# A nanobody against a DUF2250 domain protein from Thermoprotei: design review

The target is a DUF2250 domain-containing protein from Thermoprotei, and the binder is a nanobody of 118 residues. Both the structures and the binding outcomes discussed here were computed; nobody has yet tested any of them at the bench.

Target sequence: MNFNYFRDLLKTLKNKEITSEDEKKVVLYFIKNISVGEILALRELEILGVKNPTRTIRSLILKGVLEKGEGCYNLAKDIREELFRLKHRGVIRI

Starting binder sequence: QVQLVEYGGGSVQAGGYLRLSCVASGSISSLFLMGWYRQAPGKERELVASIYMDLGTDYADSVKGRFTISRDNAKNTVYLQMNSLKPEDTAVYYCAADGIFTSRDPYWGQGTQVTVSS

The two are predicted to dock like this:
Amino acid sequence: MNFNYFRDLLKTLKNKEITSEDEKKVVLYFIKNISVGEILALRELEILGVKNPTRTIRSLILKGVLEKGEGCYNLAKDIREELFRLKHRGVIRI
Amino acid sequence: QVQLVEYGGGSVQAGGYLRLSCVASGSISSLFLMGWYRQAPGKERELVASIYMDLGTDYADSVKGRFTISRDNAKNTVYLQMNSLKPEDTAVYYCAADGIFTSRDPYWGQGTQVTVSS
Repeated sequence: MNFNYFRDLLKTLKNKEITSEDEKKVVLYFIKNISVGEILALRELEILGVKNPTRTIRSLILKGVLEKGEGCYNLAKDIREELFRLKHRGVIRI
Repeated sequence: QVQLVEYGGGSVQAGGYLRLSCVASGSISSLFLMGWYRQAPGKERELVASIYMDLGTDYADSVKGRFTISRDNAKNTVYLQMNSLKPEDTAVYYCAADGIFTSRDPYWGQGTQVTVSS
């Protein structure tokens, strides 16, 4: 076995061009939580040190990393599917 | 640039324990996929355990329940706690790290020998 289990996830994430430290923090938050109510997400991201969570989330929606739902934000479908494949393999807990 | 240095290898009797450390220097290791590989003489290098940020771990079936990977982001260090060691665990253990957002070029440590005698 090798790092190849993560290859597809890493390729998907690299294609989104996530570059700023605030963007990375937001992505890591949504990888852990998948779907979060809007008010809670903004509050928790401020606690994690994201200076402008609303702007960062909007940027990530435009990059196809996040999706806006009804009163919530979701990790984008292609990223969710890769994470669920890793979960089924027993590699991550989400 | 990231450099990885392994510590904690050595010789131990079967049933014993060891704790390996991998200290990363350079850029932020909290954003990397990190792991431990091992290679016994005449065998291919195999994944032992990996840790994806602080979210998930993966273990080779042969070490599940005996080995635990963890990380301390403040120290840029990844640990491998090895309990209930068996002679089959004898190998050179390598730390590896890979960037998850921007690069697929893995970094490797020099390796540390673990020897388990019966």

Residues are numbered sequentially along each chain, so the binder's numbers may differ from standard antibody schemes.

## The starting design and how it sits

The binder sat against a mostly greasy patch of target helices, edged by lysines and by loops near both ends of the chain. In CDR1, binder Leu33 lay against target Phe3 and Phe6, and framework residues Tyr37 and Leu47 also touched Phe3. In CDR2, Tyr52 covered Phe6 and Leu9, Met53 met Leu28, Asp54 formed a salt bridge with Lys32, and the backbone of Thr57 hydrogen-bonded to that of Val91. In CDR3, Ile100 rested on Leu10, while Phe101 nestled among Ile18, Lys24, Val27 and Leu28.

Each mutant below was built on the best design so far and compared with it.

## Y52Q + F101R

The complex between the target and the Y52Q + F101R variant was predicted to bind far less tightly than the best design so far, which was kept. Tyr52 had covered target Phe6 and Leu9, and Phe101 had filled the pocket around Ile18, Lys24, Val27 and Leu28. The mutant's own pose was too uncertain to read. Arginine probably suited that pocket poorly, since it brings positive charge near Lys24, but the two mutations were not separated.

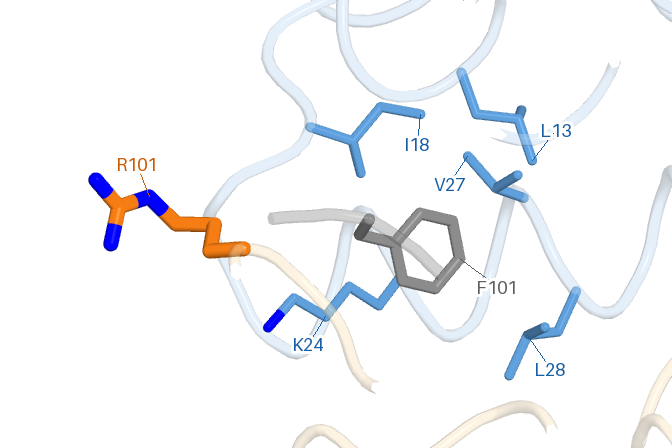
Binder mutation F101R near target Leu13, Ile18, Lys24, Val27 and Leu28, with the old side chain gray, the new one orange and the target blue. Dashes in these pictures mark polar contacts in a single prediction; the text follows the consensus of the predictions, so the two can differ.

## I100S + T102I

The I100S + T102I variant was predicted to bind the target worse, so neither mutation was carried forward. Binder Ile100 had lain against target Leu10, while Thr102 made only marginal contact with Lys14. No reliable placement emerged for the new residues. Serine is small and polar, so it may have been a weaker partner for Leu10 than isoleucine; the share owed to T102I is unknown.

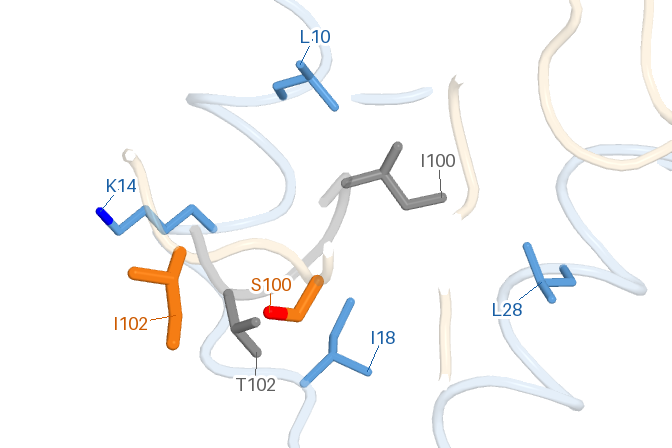
Binder mutations I100S and T102I near target Leu10, Lys14, Ile18 and Leu28.

## L33M + D54R + L55F + T57R

With L33M + D54R + L55F + T57R introduced, the modelled affinity of the binder for the target fell, and the best design so far stayed unchanged. Leu33 had touched target Phe3 and Phe6, Asp54 had paired with Lys32, Leu55 had grazed Ile31 and Arg93, and Thr57 had bonded through its backbone to Val91. The mutant's contacts could not be trusted. D54R likely hurt by setting positive charge against Lys32, though four mutations came together.

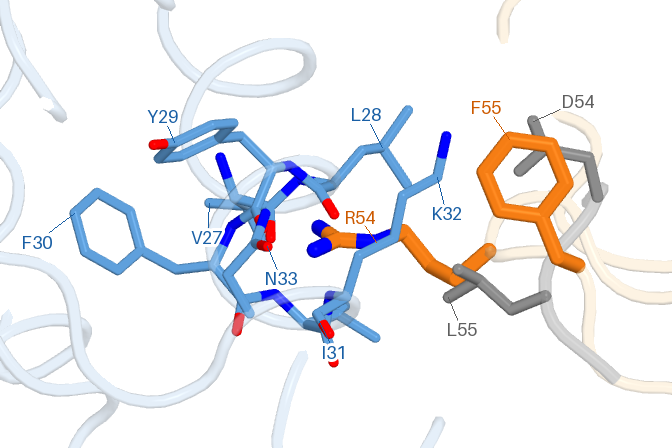
Binder mutations L55F and D54R near target residues 27 to 33, including Leu28, Ile31 and Lys32.

## A96V + F101Y

A96V + F101Y yielded a binder that, compared to the best design so far, was predicted to grip the target about as firmly; it was not adopted. Ala96 had made no steady contact, but Val96 reached target Met1 and Phe3. Tyr101 lost all the steady contacts of Phe101, and Ile100 lost Leu10. Meanwhile Ser30 gained Lys24, Phe32 gained Leu13 and Tyr37 gained Met1. These new contacts may have offset the losses.

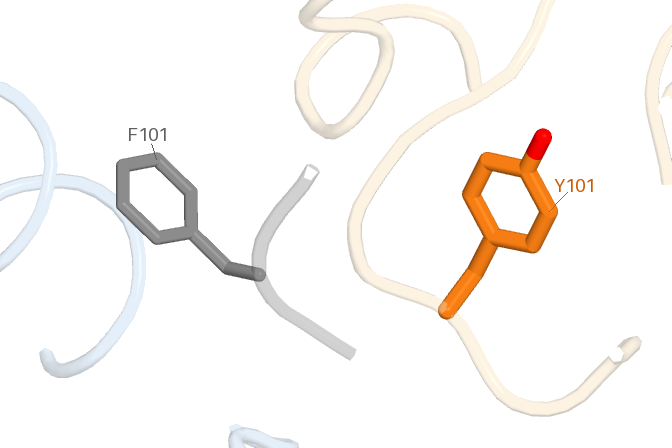
Binder mutation F101Y, with the old binder laid onto the new pose and no target residue close enough to be drawn.

## L33K + D54G

With L33K + D54G in place, predicted binding fell sharply, and the best design so far was retained. Leu33 had been a greasy contact for target Phe3 and Phe6, and Asp54 had held Lys32 by a salt bridge. The model gave no dependable pose for the replacements. Lysine probably fitted badly because it puts a charge beside two phenylalanines, while glycine has no side chain to pair with Lys32.

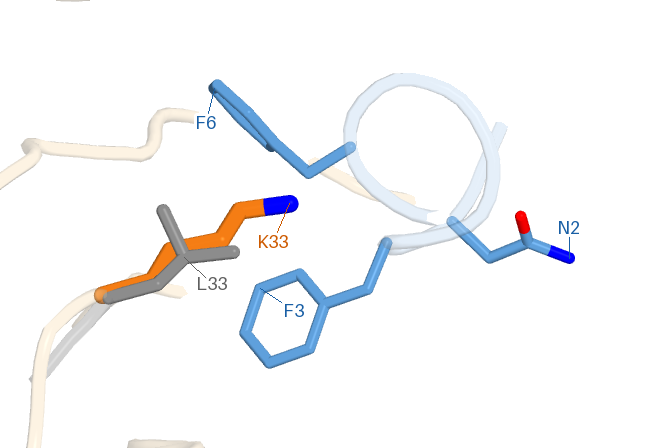
Binder mutation L33K near target Asn2, Phe3 and Phe6.

## D98M + G99M

The complex between the target and the D98M + G99M variant was predicted to bind about as tightly as the best design so far, and the mutations were not kept. Asp98 had only brushed target Leu10; Met98 settled against Phe3 and Leu10, and Met99 made a slight contact with Leu10. The whole pose shifted: Phe32 gained Phe6 and Ile100 gained Leu28, but Tyr52 lost Leu9. The added greasy contact may simply have been balanced by that loss.

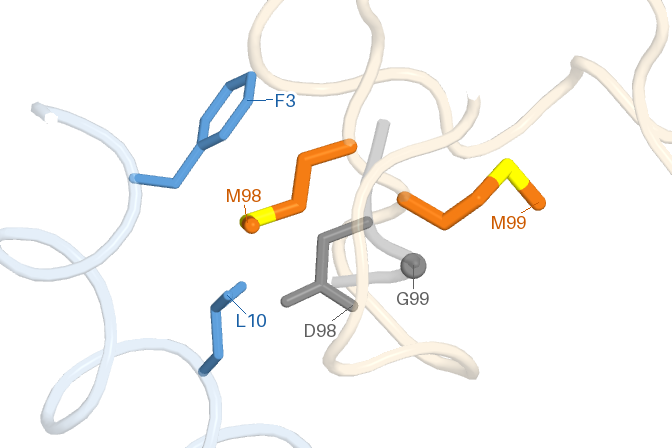
Binder mutations D98M and G99M near target Phe3 and Leu10.

## L33P + F101Q

The L33P + F101Q variant was predicted to bind the target about as well, and the best design so far was left as it was. Pro33 kept target Phe3 and exchanged Phe6 for Leu10. Gln101 kept only a light touch on Lys24, giving up Ile18, Val27 and Leu28. Tyr52 also lost Leu9 and Ile100 lost Leu10, while Ser30 gained Lys24 and Tyr37 gained Met1 and a hydrogen bond to the backbone of Asn2. Those gains may have compensated.

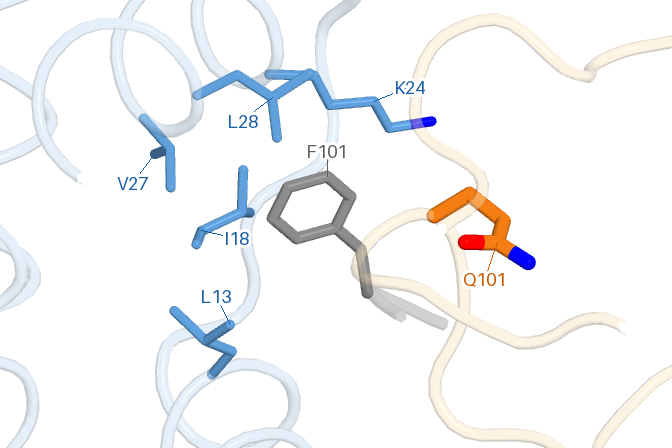
Binder mutation F101Q near target Leu13, Ile18, Lys24, Val27 and Leu28.

## L33I + L55S + G99S + I100L

With L33I + L55S + G99S + I100L introduced, the computed affinity of the binder for the target fell, and none of the four was carried forward. Leu33 and Ile100 had made greasy contacts, with target Phe3 and Phe6 and with Leu10 respectively; Leu55 had been peripheral and Gly99 uninvolved. L33I and I100L change shape more than character. With no trustworthy pose, the contacts do not show which mutation mattered.

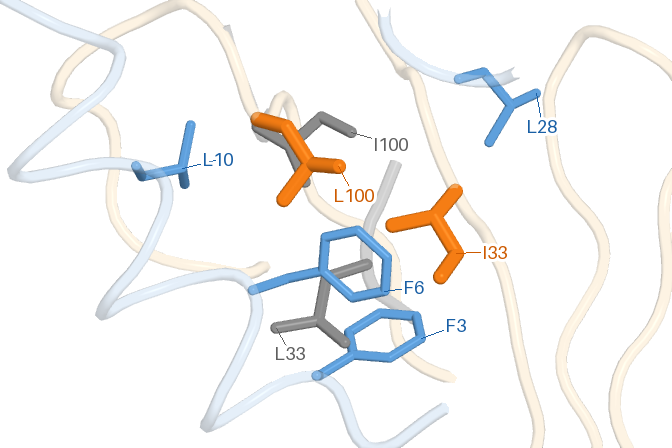
Binder mutations I100L and L33I near target Phe3, Phe6, Leu10 and Leu28.

## D54N + D98Y

D54N + D98Y yielded a binder predicted to grip the target less firmly than the best design so far, which was kept. Asp54 had formed a salt bridge with target Lys32, and Asp98 had sat at the edge of Leu10. The mutant's interface was not resolved with confidence. Asparagine is close to aspartate in size but uncharged, so the loss of attraction to Lys32 may have contributed; D98Y's part cannot be isolated.

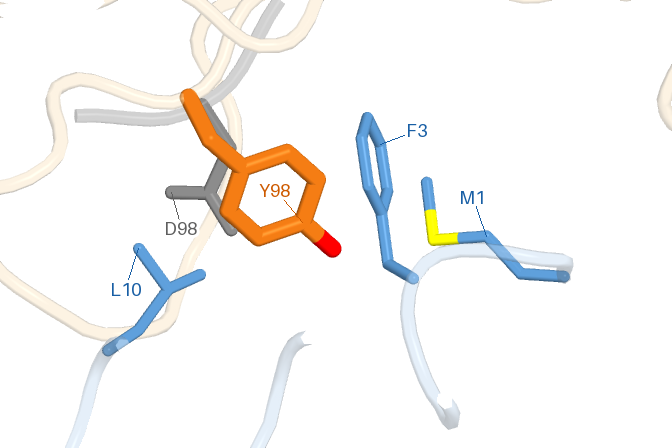
Binder mutation D98Y near target Met1, Phe3 and Leu10.

## L31Y + G99D + T102I + S103N

With L31Y + G99D + T102I + S103N in place, predicted binding rose, and this mutant became the best design so far. Leu31 had made no steady contact, whereas Tyr31 hydrogen-bonded to target Lys24 and lay against Lys24 and Leu28. The backbones of Asp99 and Ile102 each gained a hydrogen bond to Lys14, and Asn103 came just within reach of it. Tyrosine probably helped by combining a ring with a polar group, but credit belongs to the set.

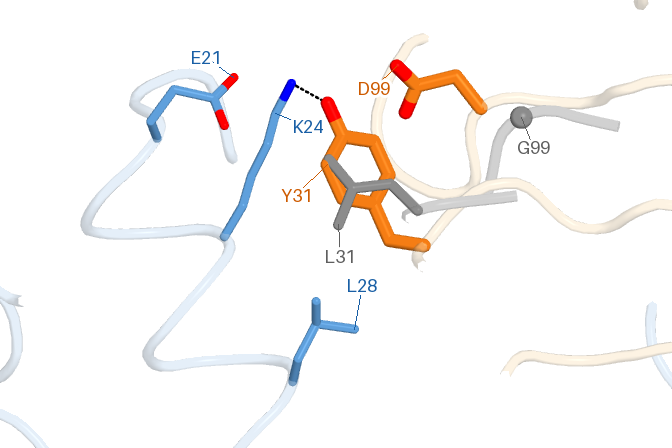
Binder mutations L31Y and G99D near target Glu21, Lys24 and Leu28.

## G56K + N103G

The complex between the target and the G56K + N103G variant was predicted to bind far less tightly than the best design so far, so all four earlier mutations stayed and these two were dropped. Gly56 had lain close to target Val91 and Ile92, and Asn103 near Lys14, both with minimal contact. The new pose was unclear. Lysine's long side chain may have had too little room beside the loop.

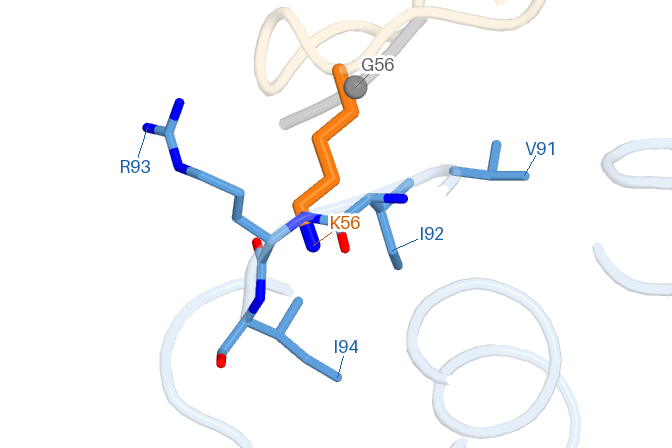
Binder mutation G56K near target Val91, Ile92, Arg93 and Ile94.

## G56F + I102F

The G56F + I102F variant was predicted to bind the target much worse, and the best design so far stood. Gly56 again gave up its place near target Val91 and Ile92, this time to a bulky ring, while Ile102 had offered a backbone hydrogen bond to Lys14. No firm pose was available. Phenylalanine is greasy, as the nearby target residues are, so size seems a likelier problem at position 56 than polarity.

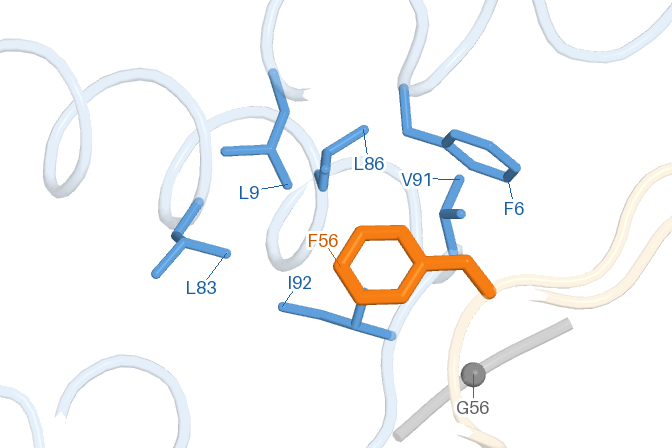
Binder mutation G56F near target Phe6, Leu9, Leu83, Leu86, Val91 and Ile92.

## Y31D + G56M

With Y31D + G56M introduced, the predicted affinity of the binder for the target dropped steeply, and neither mutation was kept. Tyr31 had hydrogen-bonded to target Lys24 and covered Leu28; Gly56 had skirted Val91 and Ile92. The replacements could not be placed reliably. Aspartate could still attract Lys24, but it lacks the ring that lay over Leu28, and methionine again added bulk at position 56.

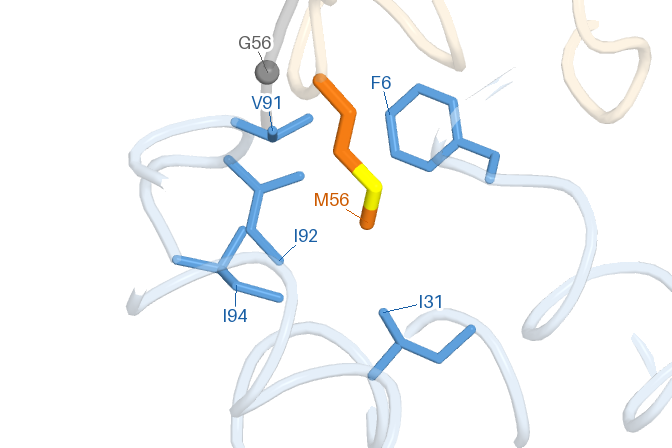
Binder mutation G56M near target Phe6, Ile31, Val91, Ile92 and Ile94.

## L33R + L55V + D58T + F101Y

L33R + L55V + D58T + F101Y yielded a binder predicted to grip the target far less firmly than the best design so far, which remained in place. There, Leu33 touched target Phe6, Leu55 met Ile92 and bonded backbone to backbone with Arg93, Asp58 lay against Tyr5, and Phe101 kept its full pocket. The mutant's contacts were unresolved. Arginine's charge beside Phe6 is a plausible cause, but not an isolated one.

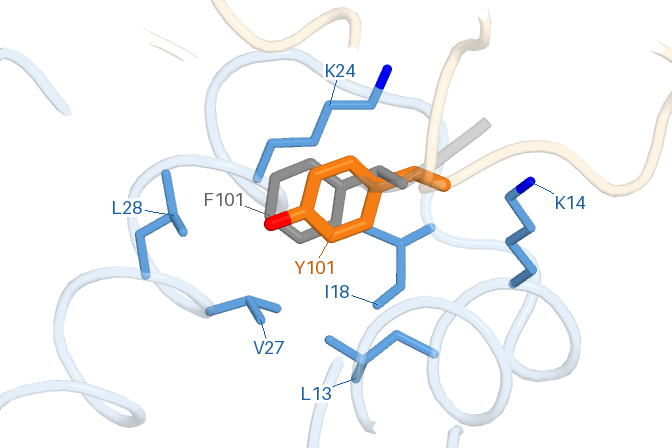
Binder mutation F101Y near target Leu13, Lys14, Ile18, Lys24, Val27 and Leu28.

## Y52F + L55F

With Y52F + L55F in place, predicted binding rose, and both mutations joined the best design so far. Phe52 kept the contacts of Tyr52 with target Phe6 and Leu9. Phe55 kept Ile92 and the backbone bond with Arg93, and added Ile31 and Lys32. Leu47 also gained Asn4. The larger side chain at position 55 probably helped by covering more of the target, though the pair was tried only together.

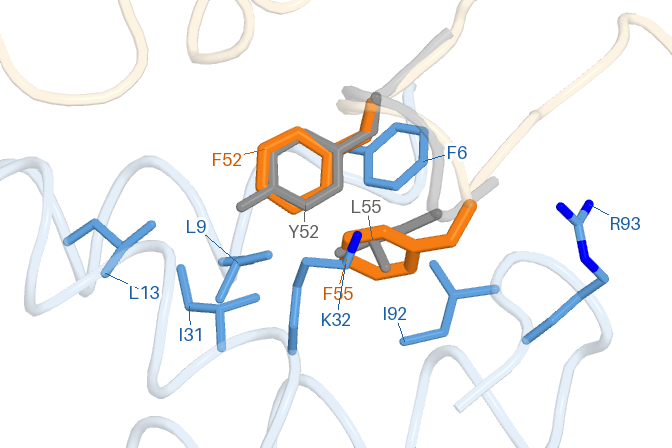
Binder mutations L55F and Y52F near target Phe6, Leu9, Leu13, Ile31, Lys32, Ile92 and Arg93.

## S30R + M53L

The complex between the target and the S30R + M53L variant was predicted to bind more tightly than the best design so far, and both mutations were adopted. Arg30 made no steady contact, and Leu53 kept target Leu28 but lost Lys32. Tyr31 gained Glu21, yet Asp54 lost its salt bridge with Lys32, Phe55 lost Ile92 and Ile100 lost Leu10. The contacts do not explain the gain.

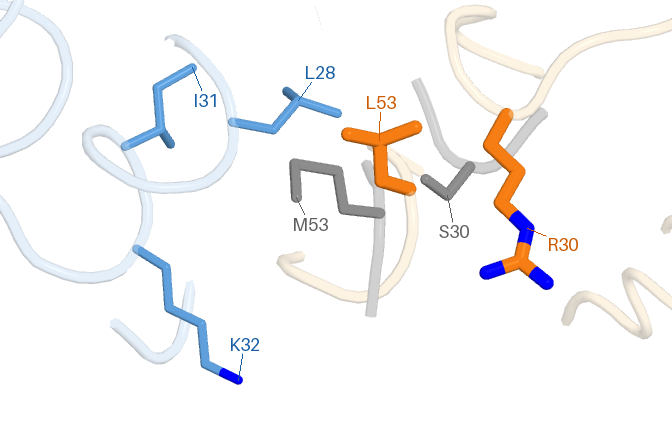
Binder mutations M53L and S30R near target Leu28, Ile31 and Lys32.

## The final design

The last mutant was the best overall, with predicted binding far better than the start. It carried S30R, L31Y, Y52F, M53L, L55F, G99D, T102I and S103N.

Final binder sequence: QVQLVEYGGGSVQAGGYLRLSCVASGSISRYFLMGWYRQAPGKERELVASIFLDFGTDYADSVKGRFTISRDNAKNTVYLQMNSLKPEDTAVYYCAADDIFINRDPYWGQGTQVTVSS

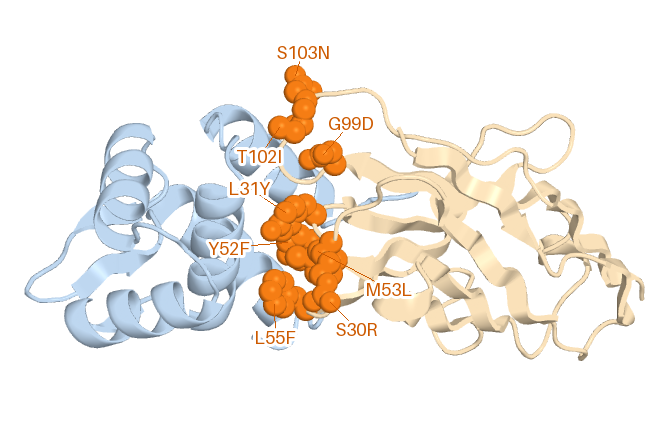
The whole final complex, with the target pale blue, the binder pale orange and the side chains that differ from the start as orange spheres.

## What this target wants from a binder

The predictions favor a greasy core with polar contacts around it. Position 52 suits an aromatic residue against target Phe6 and Leu9, and position 53 a greasy one against Leu28. Phenylalanine at 55 covers Ile31 and Lys32, although it also appeared in one weaker combination. Position 33 favors an uncharged, greasy residue near Phe6 and Leu10: both variants with a positive charge there fell sharply, always in company.

Tyrosine at 31 can reach Glu21, Lys24 and Leu28. Near Lys14, Asp98 ends in a salt bridge and Asp99 in a backbone hydrogen bond. Asp58 bonds to the backbone of Tyr5. Aspartate at 54 looks safer than arginine, glycine or asparagine, yet its salt bridge with Lys32 proved dispensable in the final model.

Phenylalanine at 101 makes the broadest greasy contact, but tyrosine and glutamine each held level in one pairing, so it is favored rather than essential. Arginine there is best avoided. Glycine at 56 deserves the most protection: lysine, phenylalanine and methionine each accompanied a large predicted loss, though never alone. Testing these mutations singly would settle much of the remaining doubt.